# Antibody replacements at the surface of ribosomal protein uS8c

The modelled antibody Fv covered a surface of small ribosomal subunit protein uS8c formed by a strand rich in aromatic residues, the lysine-bearing loop after it, and a neighbouring helix carrying both charges.

Target sequence: MINDSISDLFTRIRNANLVKKDTVVVPFNKVNKSIVEILAQHGFISNYNFYLKKKNKSFFNLTLKFENKKPVIFKLQRISKPGCRIYTNSRNIPKTCGKIGVTILSTSKGIISDREAIKLNVGGELIGFIL

Starting antibody: VH: QVQLVESGGGLVKPGGSLRLSCAASGFTFDDYDMTWIRQAPGQGLEWVSYISDTGLVIYYADSVKGRFTISRDNAKNSLFLQMNSLRVEDTAVYYCARIYEGGLFDVWGQGTTVTVSS VL: DIQMTQSPSSLSASVGDRVTITCRASQSTFSNLNWYQQKPGKAPKLLIYADDDLESGVPSRFSGSGSGTDFTLTISSLQPEDFATYYCQQNVYNDRYTFGQGTRLEIK

Modelled complex:
Amino acid sequence: MINDSISDLFTRIRNANLVKKDTVVVPFNKVNKSIVEILAQHGFISNYNFYLKKKNKSFFNLTLKFENKKPVIFKLQRISKPGCRIYTNSRNIPKTCGKIGVTILSTSKGIISDREAIKLNVGGELIGFIL
Amino acid sequence: QVQLVESGGGLVKPGGSLRLSCAASGFTFDDYDMTWIRQAPGQGLEWVSYISDTGLVIYYADSVKGRFTISRDNAKNSLFLQMNSLRVEDTAVYYCARIYEGGLFDVWGQGTTVTVSS
Amino acid sequence: DIQMTQSPSSLSASVGDRVTITCRASQSTFSNLNWYQQKPGKAPKLLIYADDDLESGVPSRFSGSGSGTDFTLTISSLQPEDFATYYCQQNVYNDRYTFGQGTRLEIK
Repeated sequence: MINDSISDLFTRIRNANLVKKDTVVVPFNKVNKSIVEILAQHGFISNYNFYLKKKNKSFFNLTLKFENKKPVIFKLQRISKPGCRIYTNSRNIPKTCGKIGVTILSTSKGIISDREAIKLNVGGELIGFIL
Repeated sequence: QVQLVESGGGLVKPGGSLRLSCAASGFTFDDYDMTWIRQAPGQGLEWVSYISDTGLVIYYADSVKGRFTISRDNAKNSLFLQMNSLRVEDTAVYYCARIYEGGLFDVWGQGTTVTVSS
Repeated sequence: DIQMTQSPSSLSASVGDRVTITCRASQSTFSNLNWYQQKPGKAPKLLIYADDDLESGVPSRFSGSGSGTDFTLTISSLQPEDFATYYCQQNVYNDRYTFGQGTRLEIK
């Protein structure tokens, strides 16, 4: 189930930012890779690197980003949860906090940002929000 | 049997264009990121370009950025490299490769030869 | 940018010898290192991934070790089919990749 993996990812990033760690290790999977790529493409993290620890035990090492000693990521919030899934079509994708936030969707084209979803004219499940 | 087969190489003059193709079989192509790697005559391996399984994430080596375009057609199990504004230093054998977890190139094609000369 | 330097560039050895090839990264990226074998006129083939894990079908005489910036490929008892060029390869941030320049292993 995607939601447990995404909640874990968000929690790890939030906790690392709270204590101002330069990096955070998160588990590899296709969902996390898609979200990590969205974070990198939108400038919320500096970079990521992939590695195996042992026997198909794969991880990302994320390099976190700070400006004036504050995390660049202000907020990471789940939208859909187990037992309460939230969907939209391409026309009704929320513009959360105007143009500064990024919404993450699960679509037929994969896990993508709201910007990409609008460009591809697809809707899907609202996974989370990054500010 | 897992297989990648490149085609489209040839002789071209500087400033010209070629389009390379890579046909995949024996595996679920749209589950894998893909890459192009090249090898100039008598030289080592050089990474050229990356494309994600969805086709939405693309990276290029600095040496080819702005001139080469990687793409994929998951319905046809095919990977492509459009090479424009070719230079003599682009002369190489071009391999397509499948990327497995950890960024390892576990399946390679046989290569297709591109020669850029006047 | 990350540079991968292999040593030696070429090497002559006899069947039965122990051979060691090294690969040094210009800086640590926390990425694993992979090793490839290439015979003349052939595509490269994966030997070792994740620093020390053998790809399926690779003989146990091949081994990998190292961490950080310094990595080693060892062939414990050289066989005739092992004469080839060996490349190290590493991920460099954000799904970018780099190779060492190669080490050519020749029969003595």

The structures, and each variant's change in binding, came from computation rather than measurement. Antibody residues are labelled heavy or light and numbered sequentially along each chain; residues without a chain label belong to the target.

Initially, heavy Asp33 and light Asp95 formed salt bridges with target Lys33, and heavy Asp53 with Lys30, while the light chain lay along the strand from Asn47 to Leu52. Each variant was built on, and compared with, the best design so far, called the reference.

## The aromatic strand and the charged helix

Light Phe30 to Ile with light Tyr93 to Asp was predicted to bind worse. The isoleucine settled against Asn49, Tyr51 and Asn61, which the phenylalanine had only grazed, but the aspartate gave up the tyrosine's packing on Asn47 and Asn49. A short, charged side chain probably covered this neutral stretch less well than a ring.

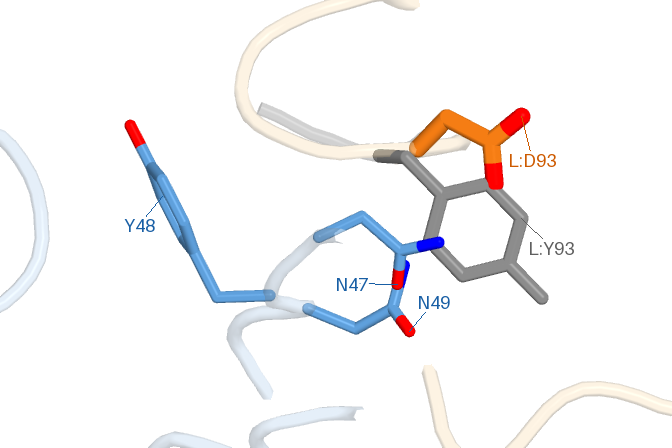
Light Tyr93 to Asp beside Asn47, Tyr48 and Asn49, with the old side chain gray, the new one orange and target residues blue. Only one of the repeated predictions is pictured each time, with dashes for its possible hydrogen bonds; the discussion ignores those that don't recur across predictions.

Heavy Tyr59 to Leu and light Asn91 to Val were together expected to hurt. Leucine could not keep the tyrosine's hydrogen bond to Glu37 on the helix, a plausible cost. Light position 91 remained only loosely engaged, and a new bond from light Ser31 to the Phe50 backbone apparently did not compensate.

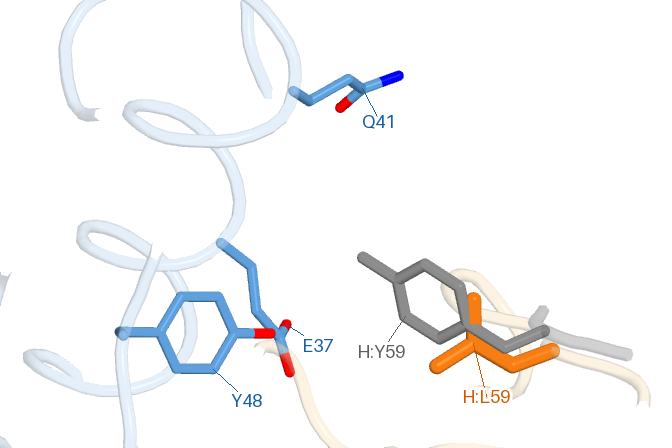
Heavy Tyr59 to Leu near target Glu37, Gln41 and Tyr48.

With heavy Asp33 to Thr and heavy Gly102 to Ser, the antibody was predicted to bind far worse. The aspartate had paired with Lys33, and the glycine had lain lightly against Phe50. The variant could not be placed reliably on the target, so lost charge pairing and crowding in CDR-H3 remained conjectures.

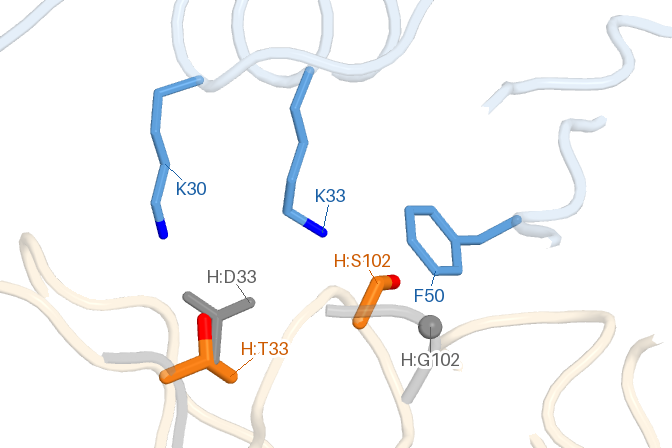
Heavy Gly102 to Ser and heavy Asp33 to Thr, superimposed on the earlier design's pose, with target Lys30, Lys33 and Phe50.

## Around Tyr51 and Ile112

Combining light Phe30 to Ile with light Asp53 to Asn was expected to help, and this variant became the reference. The isoleucine packed against Tyr51, while light position 53 exchanged a marginal contact with Lys55 for one with Lys53. Heavy Tyr100 and light Tyr49 gained packing on Lys55, and heavy Leu104 took over from light Asn32 in packing against Leu52. Neither replacement was isolated, although the result suggested that light Asp93 had been the liability in the isoleucine's earlier pairing.

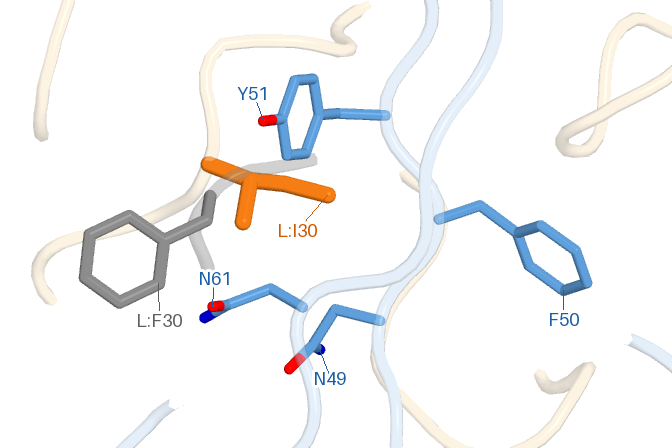
Light Phe30 to Ile among target Asn49, Phe50, Tyr51 and Asn61.

Heavy Leu56 to Phe with heavy Gly103 to Thr was predicted to bind better, and both were carried forward. Where leucine had rested on Lys109, phenylalanine reached Ile112, Glu116 and Leu120, and its backbone hydrogen-bonded to Gln41. Threonine covered Phe50, Tyr51 and Leu52, whereas glycine had made no lasting contact. Either replacement, or both, may have helped by burying more nonpolar surface.

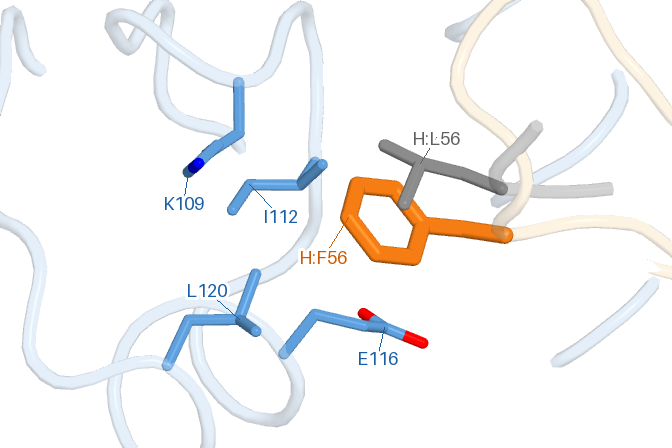
Heavy Leu56 to Phe with target Lys109, Ile112, Glu116 and Leu120.

Worse binding was predicted for heavy Val57 to Tyr with heavy Thr103 to Val. The tyrosine kept contact with Glu37 and added Gln41, but neighbouring heavy Phe56 lost its Gln41 bond and Glu116 packing, perhaps displaced by the larger ring. Heavy Val103 covered the same residues as threonine, so the contacts did not reveal whether the missing hydroxyl mattered.

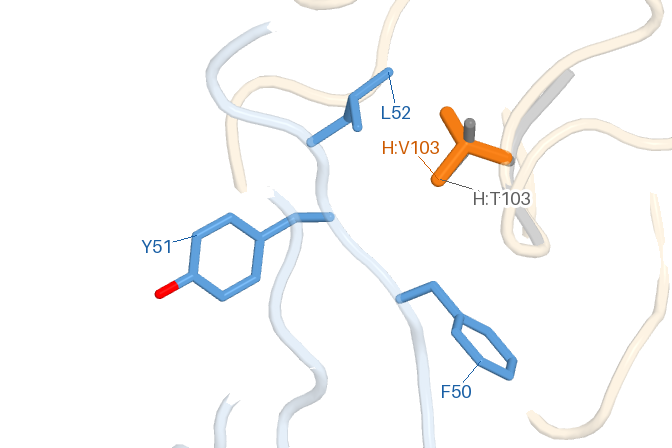
Heavy Thr103 to Val against target Phe50, Tyr51 and Leu52.

## Phe50 and the Lys55 loop

The variant carrying heavy Gly102 to Phe and light Ile30 to Leu was predicted to bind much worse. The new ring reached Phe28, Lys33 and Phe50, but heavy Tyr100 lost its Leu52 packing and its bond to the Asn56 backbone. Light Leu30 also lacked the isoleucine's backbone bond to Asn49 and its close fit against Asn61. These losses seemed to outweigh the added aromatic contact.

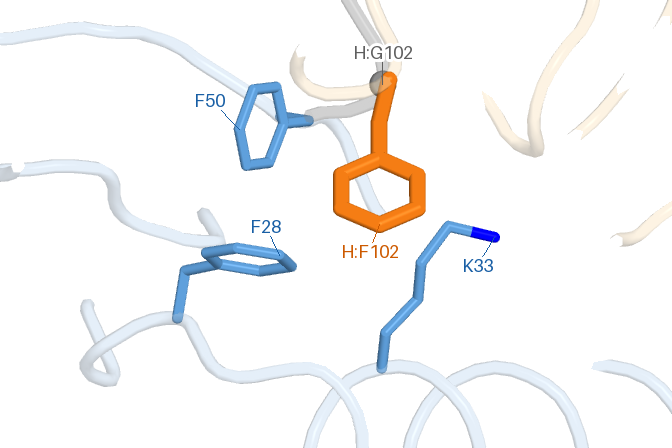
Heavy Gly102 to Phe beside target Phe28, Lys33 and Phe50.

Heavy Tyr100 to Val, paired with heavy Gly102 to Ser, was expected to hurt. Tyrosine had lain against Leu52 and Lys55 while hydrogen-bonding to Asn56; valine, presumably too short, kept none of this. Serine fitted more closely against Phe50 than glycine had, without rescuing the pair.

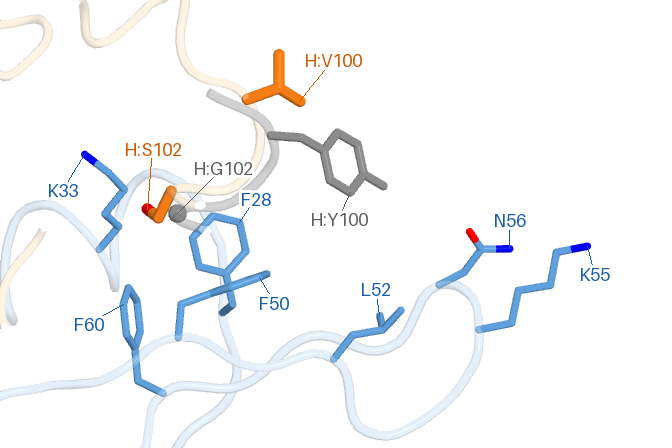
Heavy Tyr100 to Val and heavy Gly102 to Ser, with target residues including Phe50, Leu52, Lys55 and Asn56.

Predicted binding worsened with heavy Asp53 to Glu and light Tyr49 to Gln. The aspartate had formed salt bridges with both Lys30 and Lys33, whereas glutamate bridged only to Lys33 and rested against Lys30. The framework tyrosine had covered Leu52, Lys54 and Lys55, but glutamine merely brushed Leu52. A broad ring probably suited the leucine and the lysines' hydrocarbon stems better.

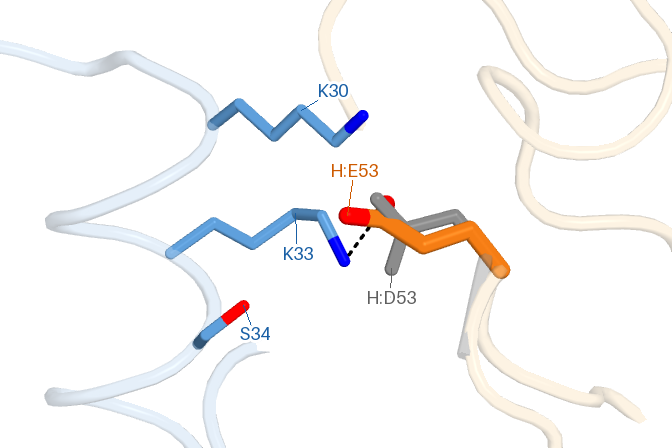
Heavy Asp53 to Glu near target Lys30, Lys33 and Ser34.

## Tyr48 and the light CDR3 loop

Light Asn91 to Glu with light Asn94 to Asp was predicted to bind worse. Glutamate traded a hydrogen bond to the Phe50 backbone for one to Asn49. Light Asn94 had bonded to Asn47 and, through both main chain and side chain, to the Tyr48 backbone; aspartate lost that network. Its inability to donate a side-chain hydrogen bond offered one explanation.

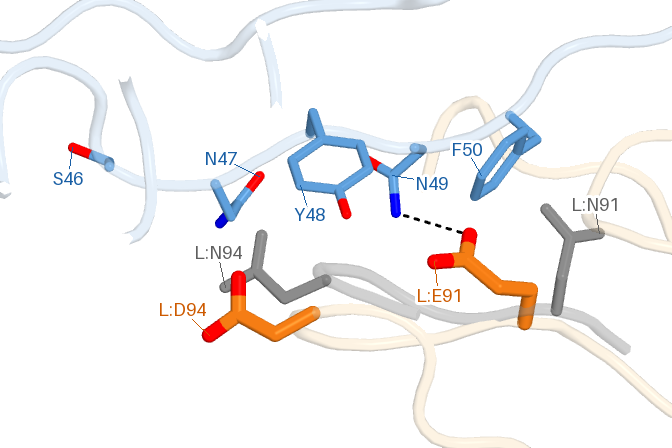
Light Asn94 to Asp and light Asn91 to Glu along target Ser46 to Phe50.

Light Val92 to His left predicted binding essentially unchanged and was not retained. Valine had only skimmed Asn49, and histidine did little more at Tyr48 and Asn49, consistent with a peripheral side chain.

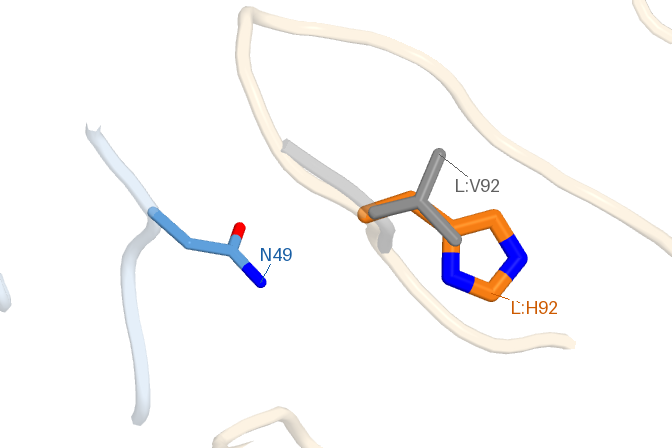
Light Val92 to His beside target Asn49.

On its own, light Asp95 to Pro was expected to help, giving a new reference. Aspartate had hydrogen-bonded to Tyr48 but sat near the like charge of Glu37. Proline kept the packing on Tyr48 and added Phe50. Relief of repulsion and a nonpolar fit against these rings probably outweighed the lost hydrogen bonds, which included one from heavy Tyr50 to Glu37.

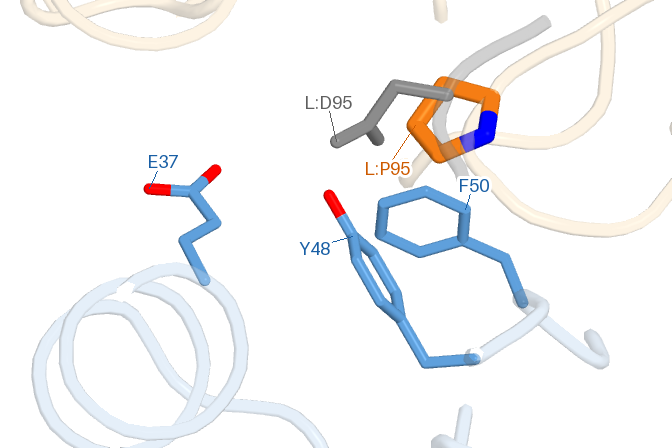
Light Asp95 to Pro with target Glu37, Tyr48 and Phe50.

Heavy Phe56 to Ile together with light Asn94 to Pro was predicted to bind worse. Isoleucine scarcely reached Gln41 and Ile112, and no longer covered Leu120. Proline lay along Tyr48, Asn49 and Phe50 but, having neither a backbone NH nor a side-chain amide, did not reproduce the bonds to Tyr48. Either loss could have been responsible.

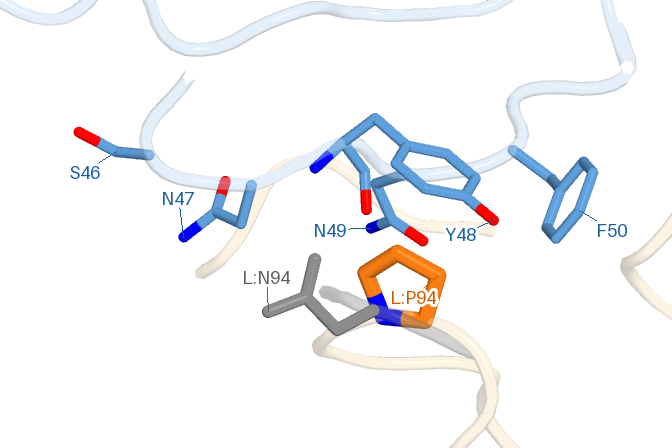
Light Asn94 to Pro along target Ser46 to Phe50.

Light Asn32 to Phe plus light Pro95 to Tyr was expected to hurt greatly. Phenylalanine packed against Tyr51 and Leu52 but sacrificed the asparagine's bond to the Leu52 backbone. Tyrosine preserved the proline's aromatic contacts and added a bond to Glu37. An unsatisfied backbone group or excess bulk may have contributed, though the contacts did not explain so large a decline.

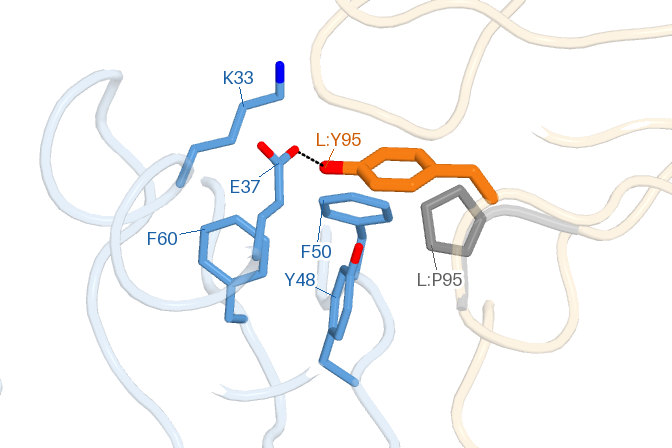
Light Pro95 to Tyr among target Lys33, Glu37, Tyr48, Phe50 and Phe60.

## The strand ends and Lys33

Far worse binding was predicted for light Tyr49 to Glu with light Tyr93 to Trp. Tryptophan retained contact with Asn47 and Asn49 and added Tyr48. Glutamate, however, lost the packing on Leu52 and Lys55 without forming a salt bridge, and heavy Tyr100 lost its hold on Lys55 and the Asn56 backbone. As with the earlier glutamine, removing the framework ring may have loosened this whole patch.

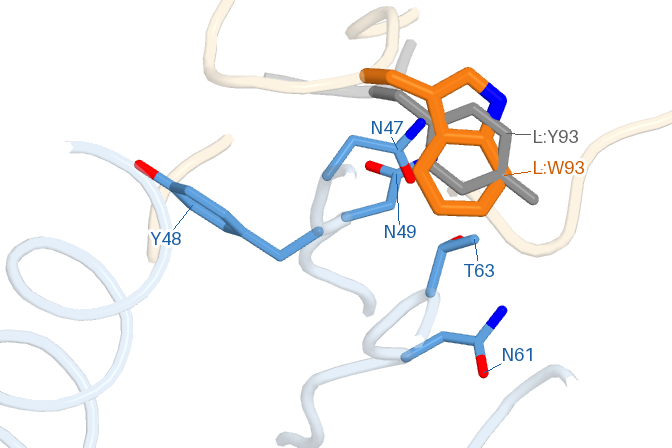
Light Tyr93 to Trp near target Asn47, Tyr48, Asn49, Asn61 and Thr63.

Heavy Asp53 to Glu with light Val92 to Arg was predicted to bind about as well as the reference, which stayed in place. Both acids paired with Lys33 and lay near Glu37, and arginine remained as marginal to Asn49 as valine. This pointed to light Gln49 as the likelier problem when heavy Glu53 was first tried, although the reference had since changed.

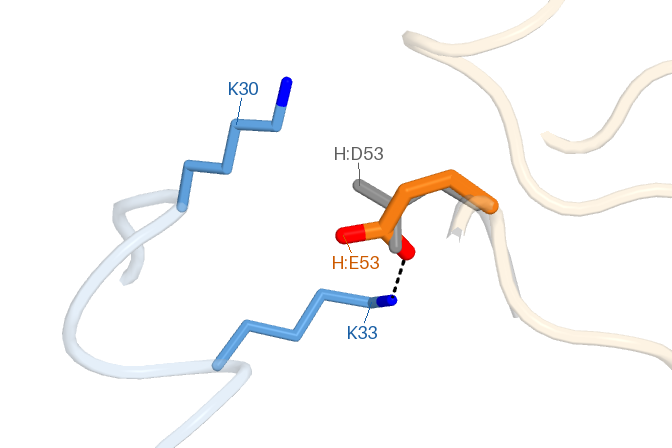
Heavy Asp53 to Glu beside target Lys30 and Lys33.

The combination of heavy Tyr50 to Asp and light Asn94 to Pro was expected to hurt severely. The tyrosine had lightly bordered Lys33, Glu37 and Phe50, and the asparagine had bonded to the Tyr48 backbone; neither new residue held a stable contact. Light Ile30 also lost its packing on Tyr51 and Asn61, suggesting a wider shift along the strand.

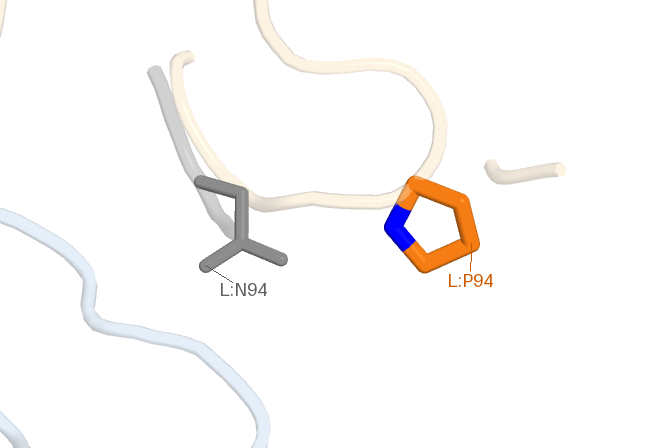
Light Asn94 to Pro, with the old antibody superimposed on the new pose and no target residue near enough to draw.

## The interface as a whole

The best design carried heavy Leu56 to Phe, heavy Gly103 to Thr, light Phe30 to Ile, light Asp53 to Asn and light Asp95 to Pro. It was predicted to bind far better than the starting antibody, with a confidently modelled interface.

Final antibody: VH: QVQLVESGGGLVKPGGSLRLSCAASGFTFDDYDMTWIRQAPGQGLEWVSYISDTGFVIYYADSVKGRFTISRDNAKNSLFLQMNSLRVEDTAVYYCARIYEGTLFDVWGQGTTVTVSS VL: DIQMTQSPSSLSASVGDRVTITCRASQSTISNLNWYQQKPGKAPKLLIYADDNLESGVPSRFSGSGSGTDFTLTISSLQPEDFATYYCQQNVYNPRYTFGQGTRLEIK

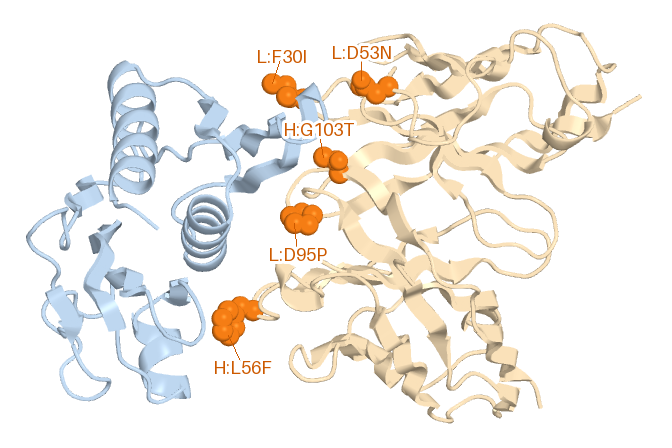
The final complex, with the target pale blue, the antibody pale orange and side chains that differ from the start as orange spheres.

Along the target strand, the predictions favored asparagines at light positions 32, 91 and 94, bonded to the backbone of Leu52, Phe50 and Tyr48, respectively. Around them they favored compact packing from light Ile30, light Pro95 and heavy Thr103, though only the proline's benefit was isolated. Aromatic rings were preferred at heavy Tyr100 and light Tyr49 against Leu52 and Lys55, at light Tyr93 over Asn47 and Asn49, and at heavy Phe56 against Ile112 and Leu120. Acids at heavy positions 33 and 53 complemented Lys33, while light position 92 tolerated change.

Mostly on the evidence of paired replacements, the predictions disfavored removing those rings, enlarging heavy Gly102, keeping an acid at light position 95 near Glu37, and trading hydrogen bonds to the target backbone for extra packing.